# Minibinder mutations against an Actinomycetota deaminase-reductase domain

An arginine on a loop, next to a helix bearing serines and small hydrophobic side chains, marks this site. The target is a bacterial bifunctional deaminase-reductase C-terminal domain-containing protein from Actinomycetota. All structures and binding changes here come from computation, not experiment.

Target sequence: MSTCASLVVGADGSTSKAGSSSGVGSSADRSVFLARRAEFDVIIIGGNTARNEPYARTPVPLVVLSRSDLNPVVENPKSHLWNTTPAQAIARARQEFGPRILIEGGGALLTELLADRLIDEFFLTVTPERGGENIFDWRQVLNHFSHFSESQIDQTLFFHAQN

Starting binder: MKEEEKEKEAEKNFEELLFNPKATRSELIRAFIAFTAAIEKFAKKNPKLQKIYDKFMDAYEKYMEDGMPDEEFKKLAIKLLKEYREIAK

Co-folded model of the target and the binder:
Amino acid sequence: MSTCASLVVGADGSTSKAGSSSGVGSSADRSVFLARRAEFDVIIIGGNTARNEPYARTPVPLVVLSRSDLNPVVENPKSHLWNTTPAQAIARARQEFGPRILIEGGGALLTELLADRLIDEFFLTVTPERGGENIFDWRQVLNHFSHFSESQIDQTLFFHAQN
Amino acid sequence: MKEEEKEKEAEKNFEELLFNPKATRSELIRAFIAFTAAIEKFAKKNPKLQKIYDKFMDAYEKYMEDGMPDEEFKKLAIKLLKEYREIAK
């Protein structure tokens, strides 16, 4: 049973560039993200992430947390639109889909879950990109955990933080 | 290490795992990621390489998201590696 988070940022903390996370990512990051997703029972994201990122296909069920009654990724047959608190969504997803939960963003959702200590492990990718939008203080993510490890593929850094 | 040397090393490692019946899924994934990361910049400069690169990434996506068996992915990757070598001469 675990609730994990995953986020890619540029070196300056940018979480998007030209409107999406692809502007701050790398192909190494994308390939690692795809492999990671397959190890979980459900993905949870916020409404803004669902609208701005490519969630038309996912390997596991996708939960979109939004106060809107419009599912921005209705073309994804595994998607579910829920209007709950993040904590309630985690509990419900664990019941309905399984014990391994992956939170892929956005920054506001991740910030709330970190503050509430509801994230067990954080997979943080840092690329050399700069000059994007929605700056996220990614070093503070590492400070929420007692331990982290680091690896590198090309110029992309991968951190795995946990207690 | 020069970019060409990094590419050759990653290619060799990936090929070795493709033909190793005892290679784990995790080892294969890591070698694939290293190989495609190493060739990406060359692909951006060569449209024929870009097409092969896109086929590698499509195959990987199906492997990760669509339940393609390990052996099916290996066979497809071996075919694509042969195509890559013909272009990258």

The 89-residue minibinder faces the target with its second and third helices. Each round mutates the template, meaning the best design so far.

Round 1. What Ala59Val/Glu65Asp does is sharply reduce predicted binding, leaving no reliable pose. In the binder's third helix, Ala59 has no steady contact, while Glu65 packs against target Leu34 and Pro59 and pairs with Arg37. The shorter aspartate may not reach these partners, though the valine could also be responsible.

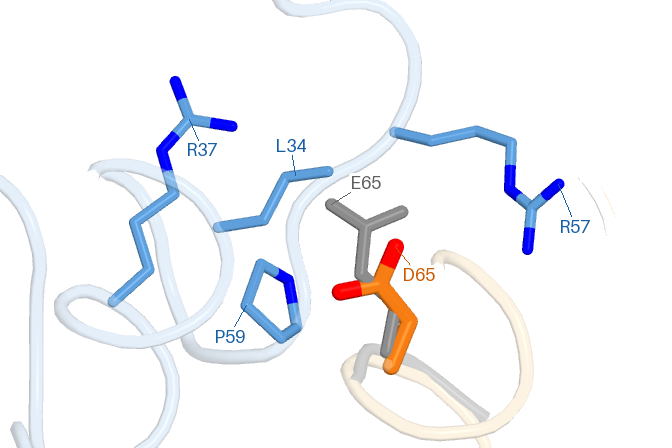
Glu65Asp on the template's pose near target Leu34, Arg37, Arg57 and Pro59, with the old side chain gray, the new one orange and target residues blue. The close-ups each come from a single predicted structure, whose polar contacts are dashed; the description keeps to bonds found in a majority of the models.

Round 2. The Ile33Ala/Met64Leu variant is dropped: it is predicted to bind far worse and has no dependable placement. Binder Ile33, in the second helix, covers target Ser31, Val32 and Ile153, and Met64, in the third, covers Leu34 and Ala35. Trimming one side chain and branching the other probably spoils this packing.

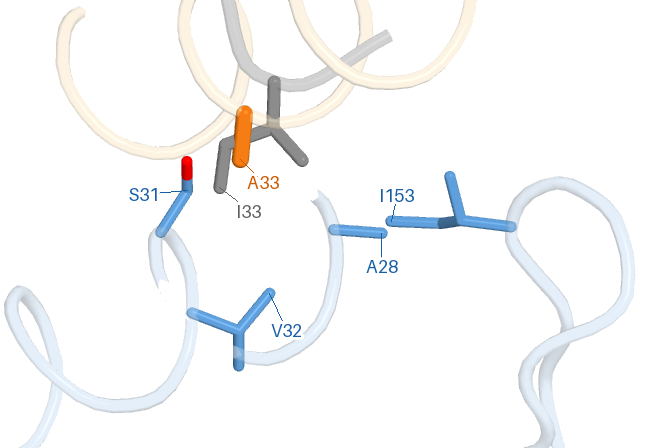
Ile33Ala with target Ala28, Ser31, Val32 and Ile153.

Round 3. The predicted verdict on Glu3Asp/Ala34Ile is improved binding, and this becomes the template. Neither position, in the binder's first and second helices respectively, holds a steady target contact before or after. Binder Tyr53 even loses its hydrogen bond to target Ser27, so the contacts do not explain the gain.

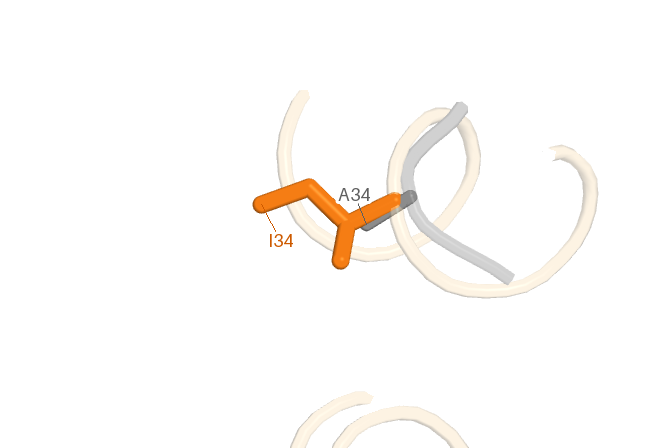
Ala34Ile, with no target residue close enough to draw.

Round 4. Calculations indicate that Ile33Thr/Met57Glu strongly disfavors complex formation, with no credible pose. In this template, binder Ile33 rests on target Ala28, Ser31 and Val32, and third-helix Met57 grazes Ser31. Both mutations make greasy side chains polar, which plausibly weakens packing against the target helix.

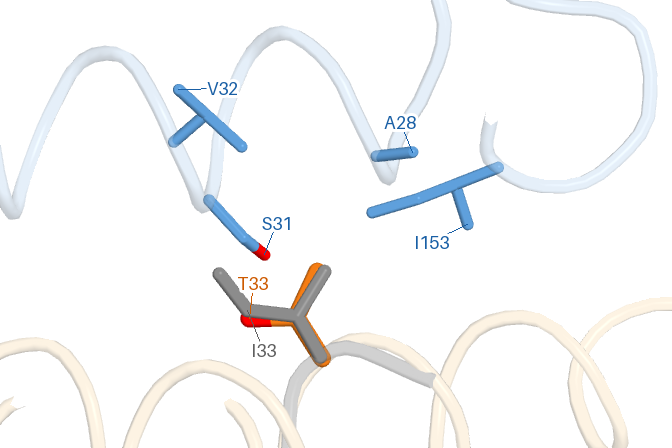
Ile33Thr on the template's pose, with target Ala28, Ser31, Val32 and Ile153.

Round 5. The Ile33Asn/Ala37Asp pair severely compromises predicted affinity, and the binder docks differently. Binder Asn33 leaves the target helix to hydrogen-bond with Arg57 and the backbones of Ala56 and Glu75, and to touch Pro77. Binder position 37, previously just brushing target Ile153, now forms salt bridges with Arg57 and Lys78. These polar contacts apparently cannot replace the original fit.

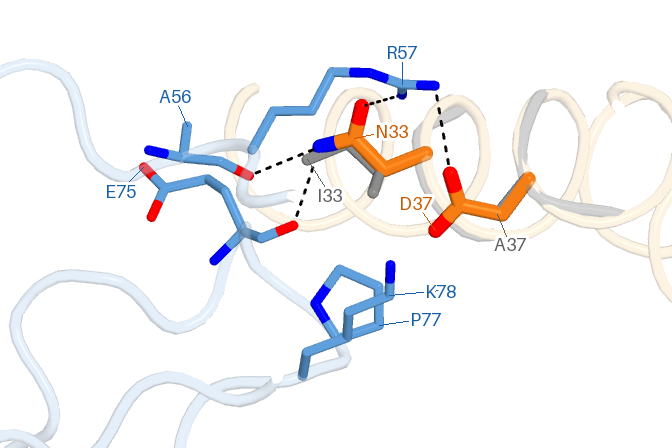
Ile33Asn/Ala37Asp with target Ala56, Arg57, Glu75, Pro77 and Lys78, the old binder laid onto the new pose.

Round 6. With Ile29Val/Met57Leu, the modelled association seems to deteriorate. Binder position 29, in the second helix, only skims target Ala35 before and after, as position 57 does Ser31. Binder Tyr53 regains its bond to target Ser27, so the contacts offer no clear cause.

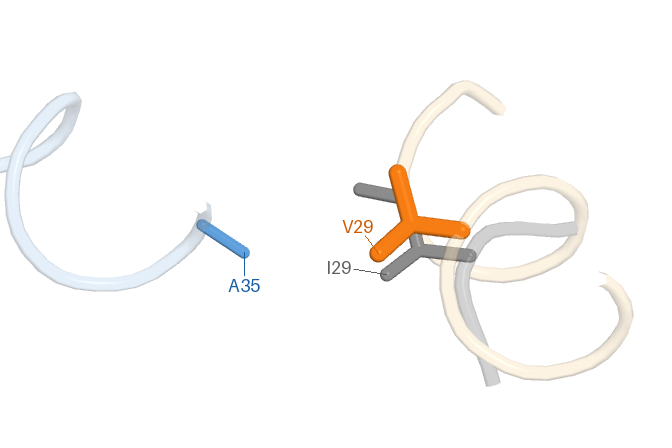
Ile29Val beside target Ala35.

Round 7. What Met57Asn/Glu65Leu does is cut predicted binding steeply. Binder Glu65, which in this template packs on target Leu34 and Pro59 and pairs with Arg57, becomes a leucine touching only Arg57. Binder Asn57 loses the methionine's light contact with target Ser31. The return of the binder Tyr53 bond to target Ser27 does not compensate.

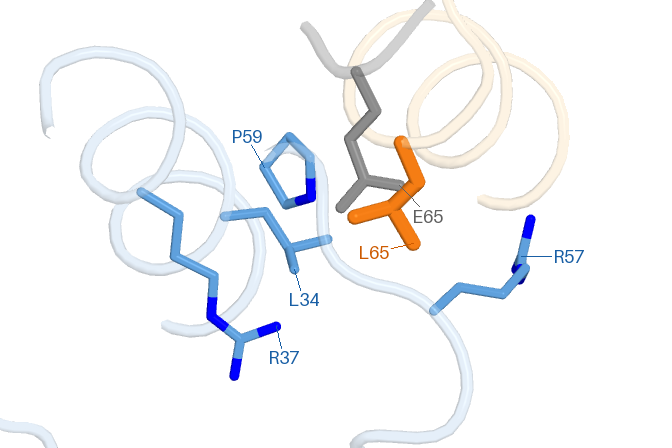
Glu65Leu with target Leu34, Arg37, Arg57 and Pro59.

Round 8. The Ala38Arg/Glu65Leu variant is a keeper, predicted to bind better, and becomes the template. Binder Arg38 reaches from the second helix to a salt bridge with target Asp154, where alanine had no steady contact. Binder Leu65 gives up glutamate's salt bridge but lies against target Leu34, Arg57 and Pro59, a sensible setting for a hydrophobic side chain. Leucine is thus acceptable here, suggesting that Met57Asn hurt round 7, although Arg38 might be offsetting a cost.

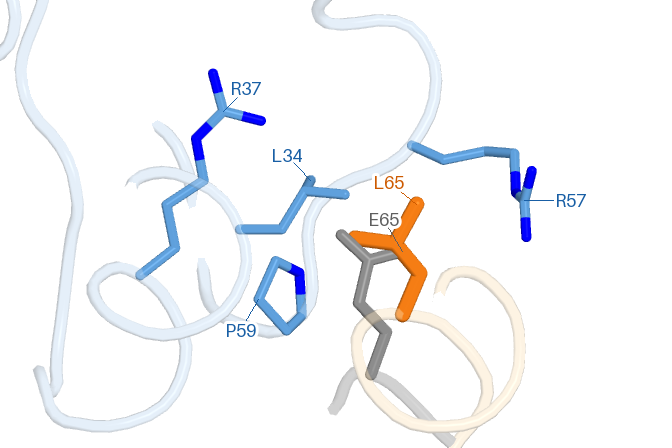
Glu65Leu among target Leu34, Arg37, Arg57 and Pro59.

Round 9. For Tyr60His/Glu61Asp, the computed verdict is much worse binding, without a trustworthy pose. In the binder's third helix, Tyr60 packs on target Ser31 and Leu34 and hydrogen-bonds to the Ser31 backbone, while Glu61 pairs with Arg57. Both replacements are shorter and may fall short of those partners.

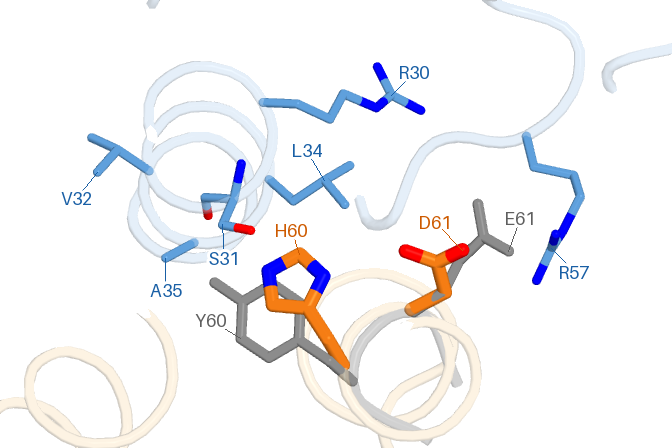
Tyr60His/Glu61Asp on the template's pose, with target Arg30, Ser31, Val32, Leu34, Ala35 and Arg57.

Round 10. Calculations indicate that Ala31Gly/Lys62Asp favors complex formation, making it the template. Binder position 31 stays out of steady contact. In the third helix, Asp62 forms a salt bridge with target Arg57 that lysine could not, and this charge reversal is the likelier contributor. Binder Glu61 and Asp66 gain packing on target Leu34 and Arg57 respectively. Binder Leu65 leaves target Pro59, and binder Ile34 loses a contact it had acquired with Ile153.

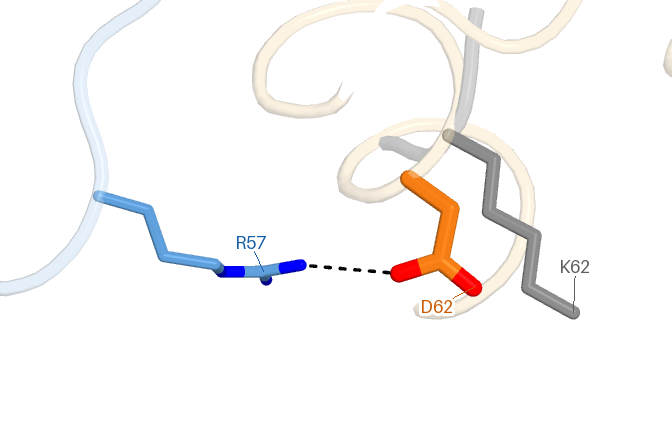
Lys62Asp beside target Arg57.

Round 11. The Thr36Ile/Lys41Asn pair lowers predicted affinity. Both sit in the binder's second helix, initially without steady contacts, and Asn41 gains none. Ile36 now presses on target Ser27. Binder Glu40 and Tyr53 also pack there, and Glu40 bonds to its backbone, but the Tyr53 hydrogen bond, present in this template, is lost. The isoleucine may crowd a polar spot.

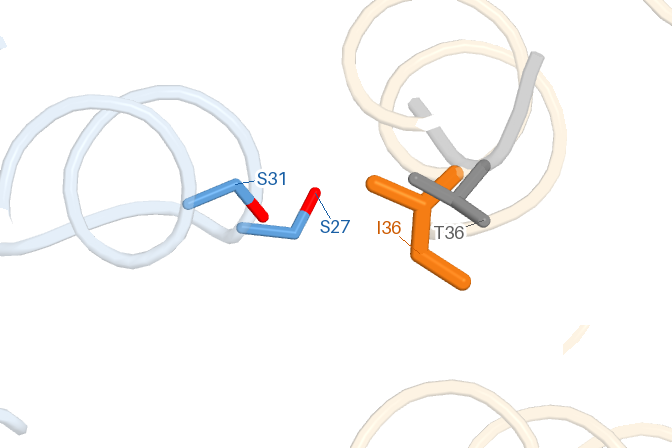
Thr36Ile near target Ser27 and Ser31.

Round 12. With Thr36Ile/Tyr63Met, the computed association seems to weaken. Binder position 63, in the third helix, has no steady contact either way. Ile36 again meets target Ser27, and binder Glu40 and Tyr53 gain the same contacts, this time without losing the tyrosine's hydrogen bond. That loss therefore cannot explain both rounds, and the shared isoleucine is the main suspect.

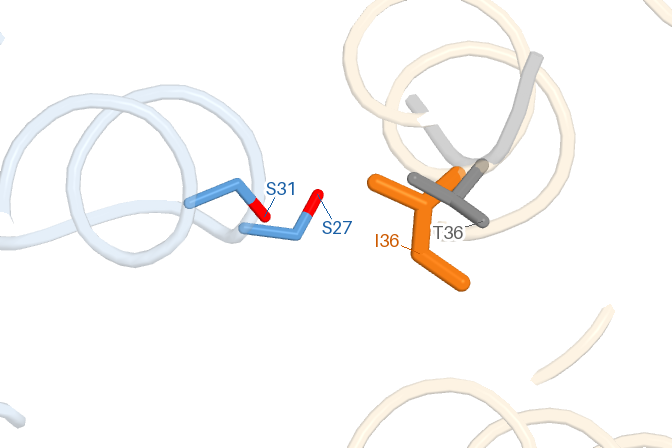
Thr36Ile with target Ser27 and Ser31.

Round 13. What Glu40Arg/Asp62Glu does is greatly reduce expected binding. Binder Glu40 hydrogen-bonds to target Ser27, which Arg40 hardly reaches. Binder Glu62 keeps its charge but loses the salt bridge to target Arg57, as does neighboring Glu61. Binder Glu61 and Leu65 also leave target Leu34, though Leu65 regains Pro59. Either mutation could account for the decline.

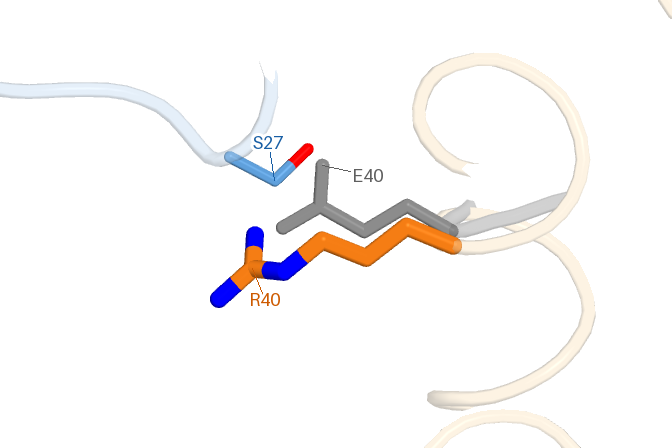
Glu40Arg beside target Ser27.

Round 14. The Met57Thr/Tyr60Gln variant is dropped, with far poorer predicted binding and no convincing pose. Binder Met57 only brushes target Ser31, whereas Tyr60 provides a backbone hydrogen bond there and packs on Ser31 and Leu34. Glutamine can donate a hydrogen bond but lacks the ring, a plausible reason for the loss.

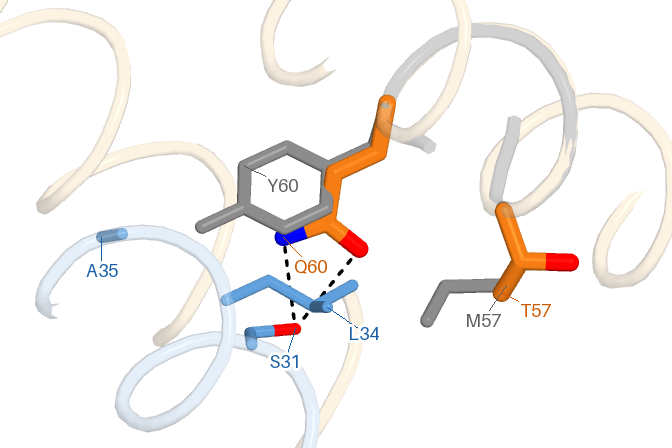
Met57Thr/Tyr60Gln with target Ser31, Leu34 and Ala35.

Round 15. The modelled verdict on Arg30Lys/Glu40Lys is much weaker binding. Binder position 30, in the second helix, loses a faint contact with target Ile153, and Lys40 fails to keep the hydrogen bond to Ser27. As in round 13, a positive side chain replaces an acceptor, suggesting that the serine's hydroxyl is better served by a carboxylate.

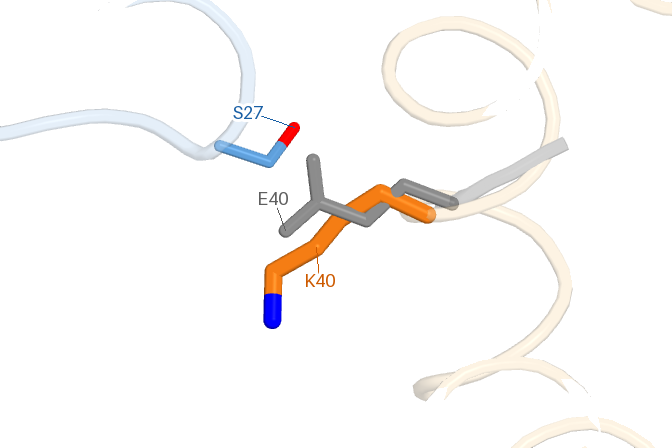
Glu40Lys beside target Ser27.

Round 16. Calculations indicate that Tyr60Ser/Asp62Glu heavily disfavors the complex, and no reliable pose emerges. Serine is probably too small to replace binder Tyr60 against target Ser31 and Leu34. Binder Asp62, a partner of target Arg57, is lengthened as in round 13, so the blame cannot be divided.

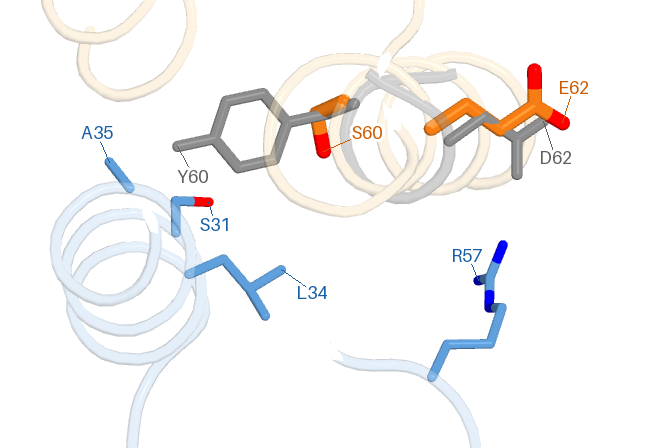
Tyr60Ser/Asp62Glu on the template's pose, with target Ser31, Leu34, Ala35 and Arg57.

Round 17. The Leu65Tyr/Asp70Thr pair badly compromises predicted affinity and leaves the placement uncertain. Binder Leu65 fits against target Leu34 and Arg57, where tyrosine may be too bulky. Binder Asp70, in the fourth helix, has no steady contact, though an indirect effect is possible.

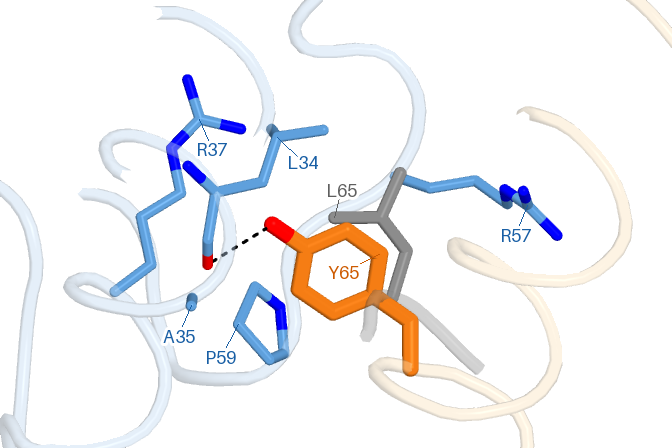
Leu65Tyr with target Leu34, Ala35, Arg37, Arg57 and Pro59.

The best design is the round 10 template, carrying Glu3Asp/Ala31Gly/Ala34Ile/Ala38Arg/Lys62Asp/Glu65Leu. It is predicted to bind far better than the starting design, with a confidently modelled interface.

Final binder: MKDEEKEKEAEKNFEELLFNPKATRSELIRGFIIFTARIEKFAKKNPKLQKIYDKFMDAYEDYMLDGMPDEEFKKLAIKLLKEYREIAK

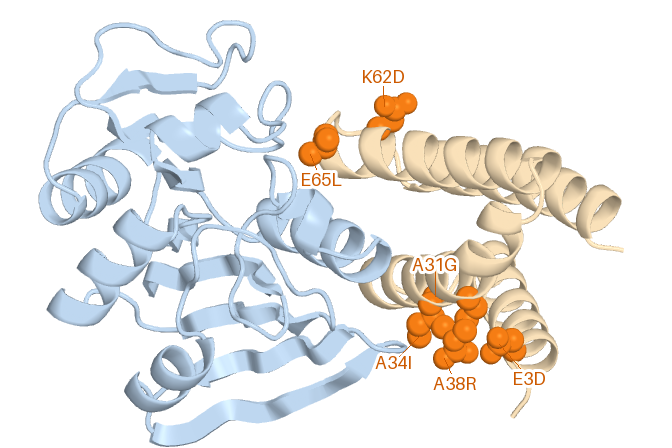
The final complex, with the target pale blue, the binder pale orange and side chains that differ from the start as orange spheres.

The predictions favor hydrophobic cover for the target helix: binder Ile33 over Ala28, Ser31 and Val32, Met64 over Leu34 and Ala35, and Leu65 between Leu34 and Arg57. Binder Tyr60 adds a ring and a hydrogen bond to the target's Ser31 backbone. Around this core, they favor acidic binder residues Glu61, Asp62 and Asp66 at target Arg57, with Glu61 also reaching Arg30. Binder Arg38 pairs with target Asp154, and binder Glu40 and Tyr53 hydrogen-bond to target Ser27.

On the binder, the predictions argue against smaller or polar residues at 33, replacing Tyr60 or Met57, positive charge at 40, isoleucine at 36, glutamate at 62, and aspartate or tyrosine at 65. Because mutations always come in pairs, each of these preferences is an inference.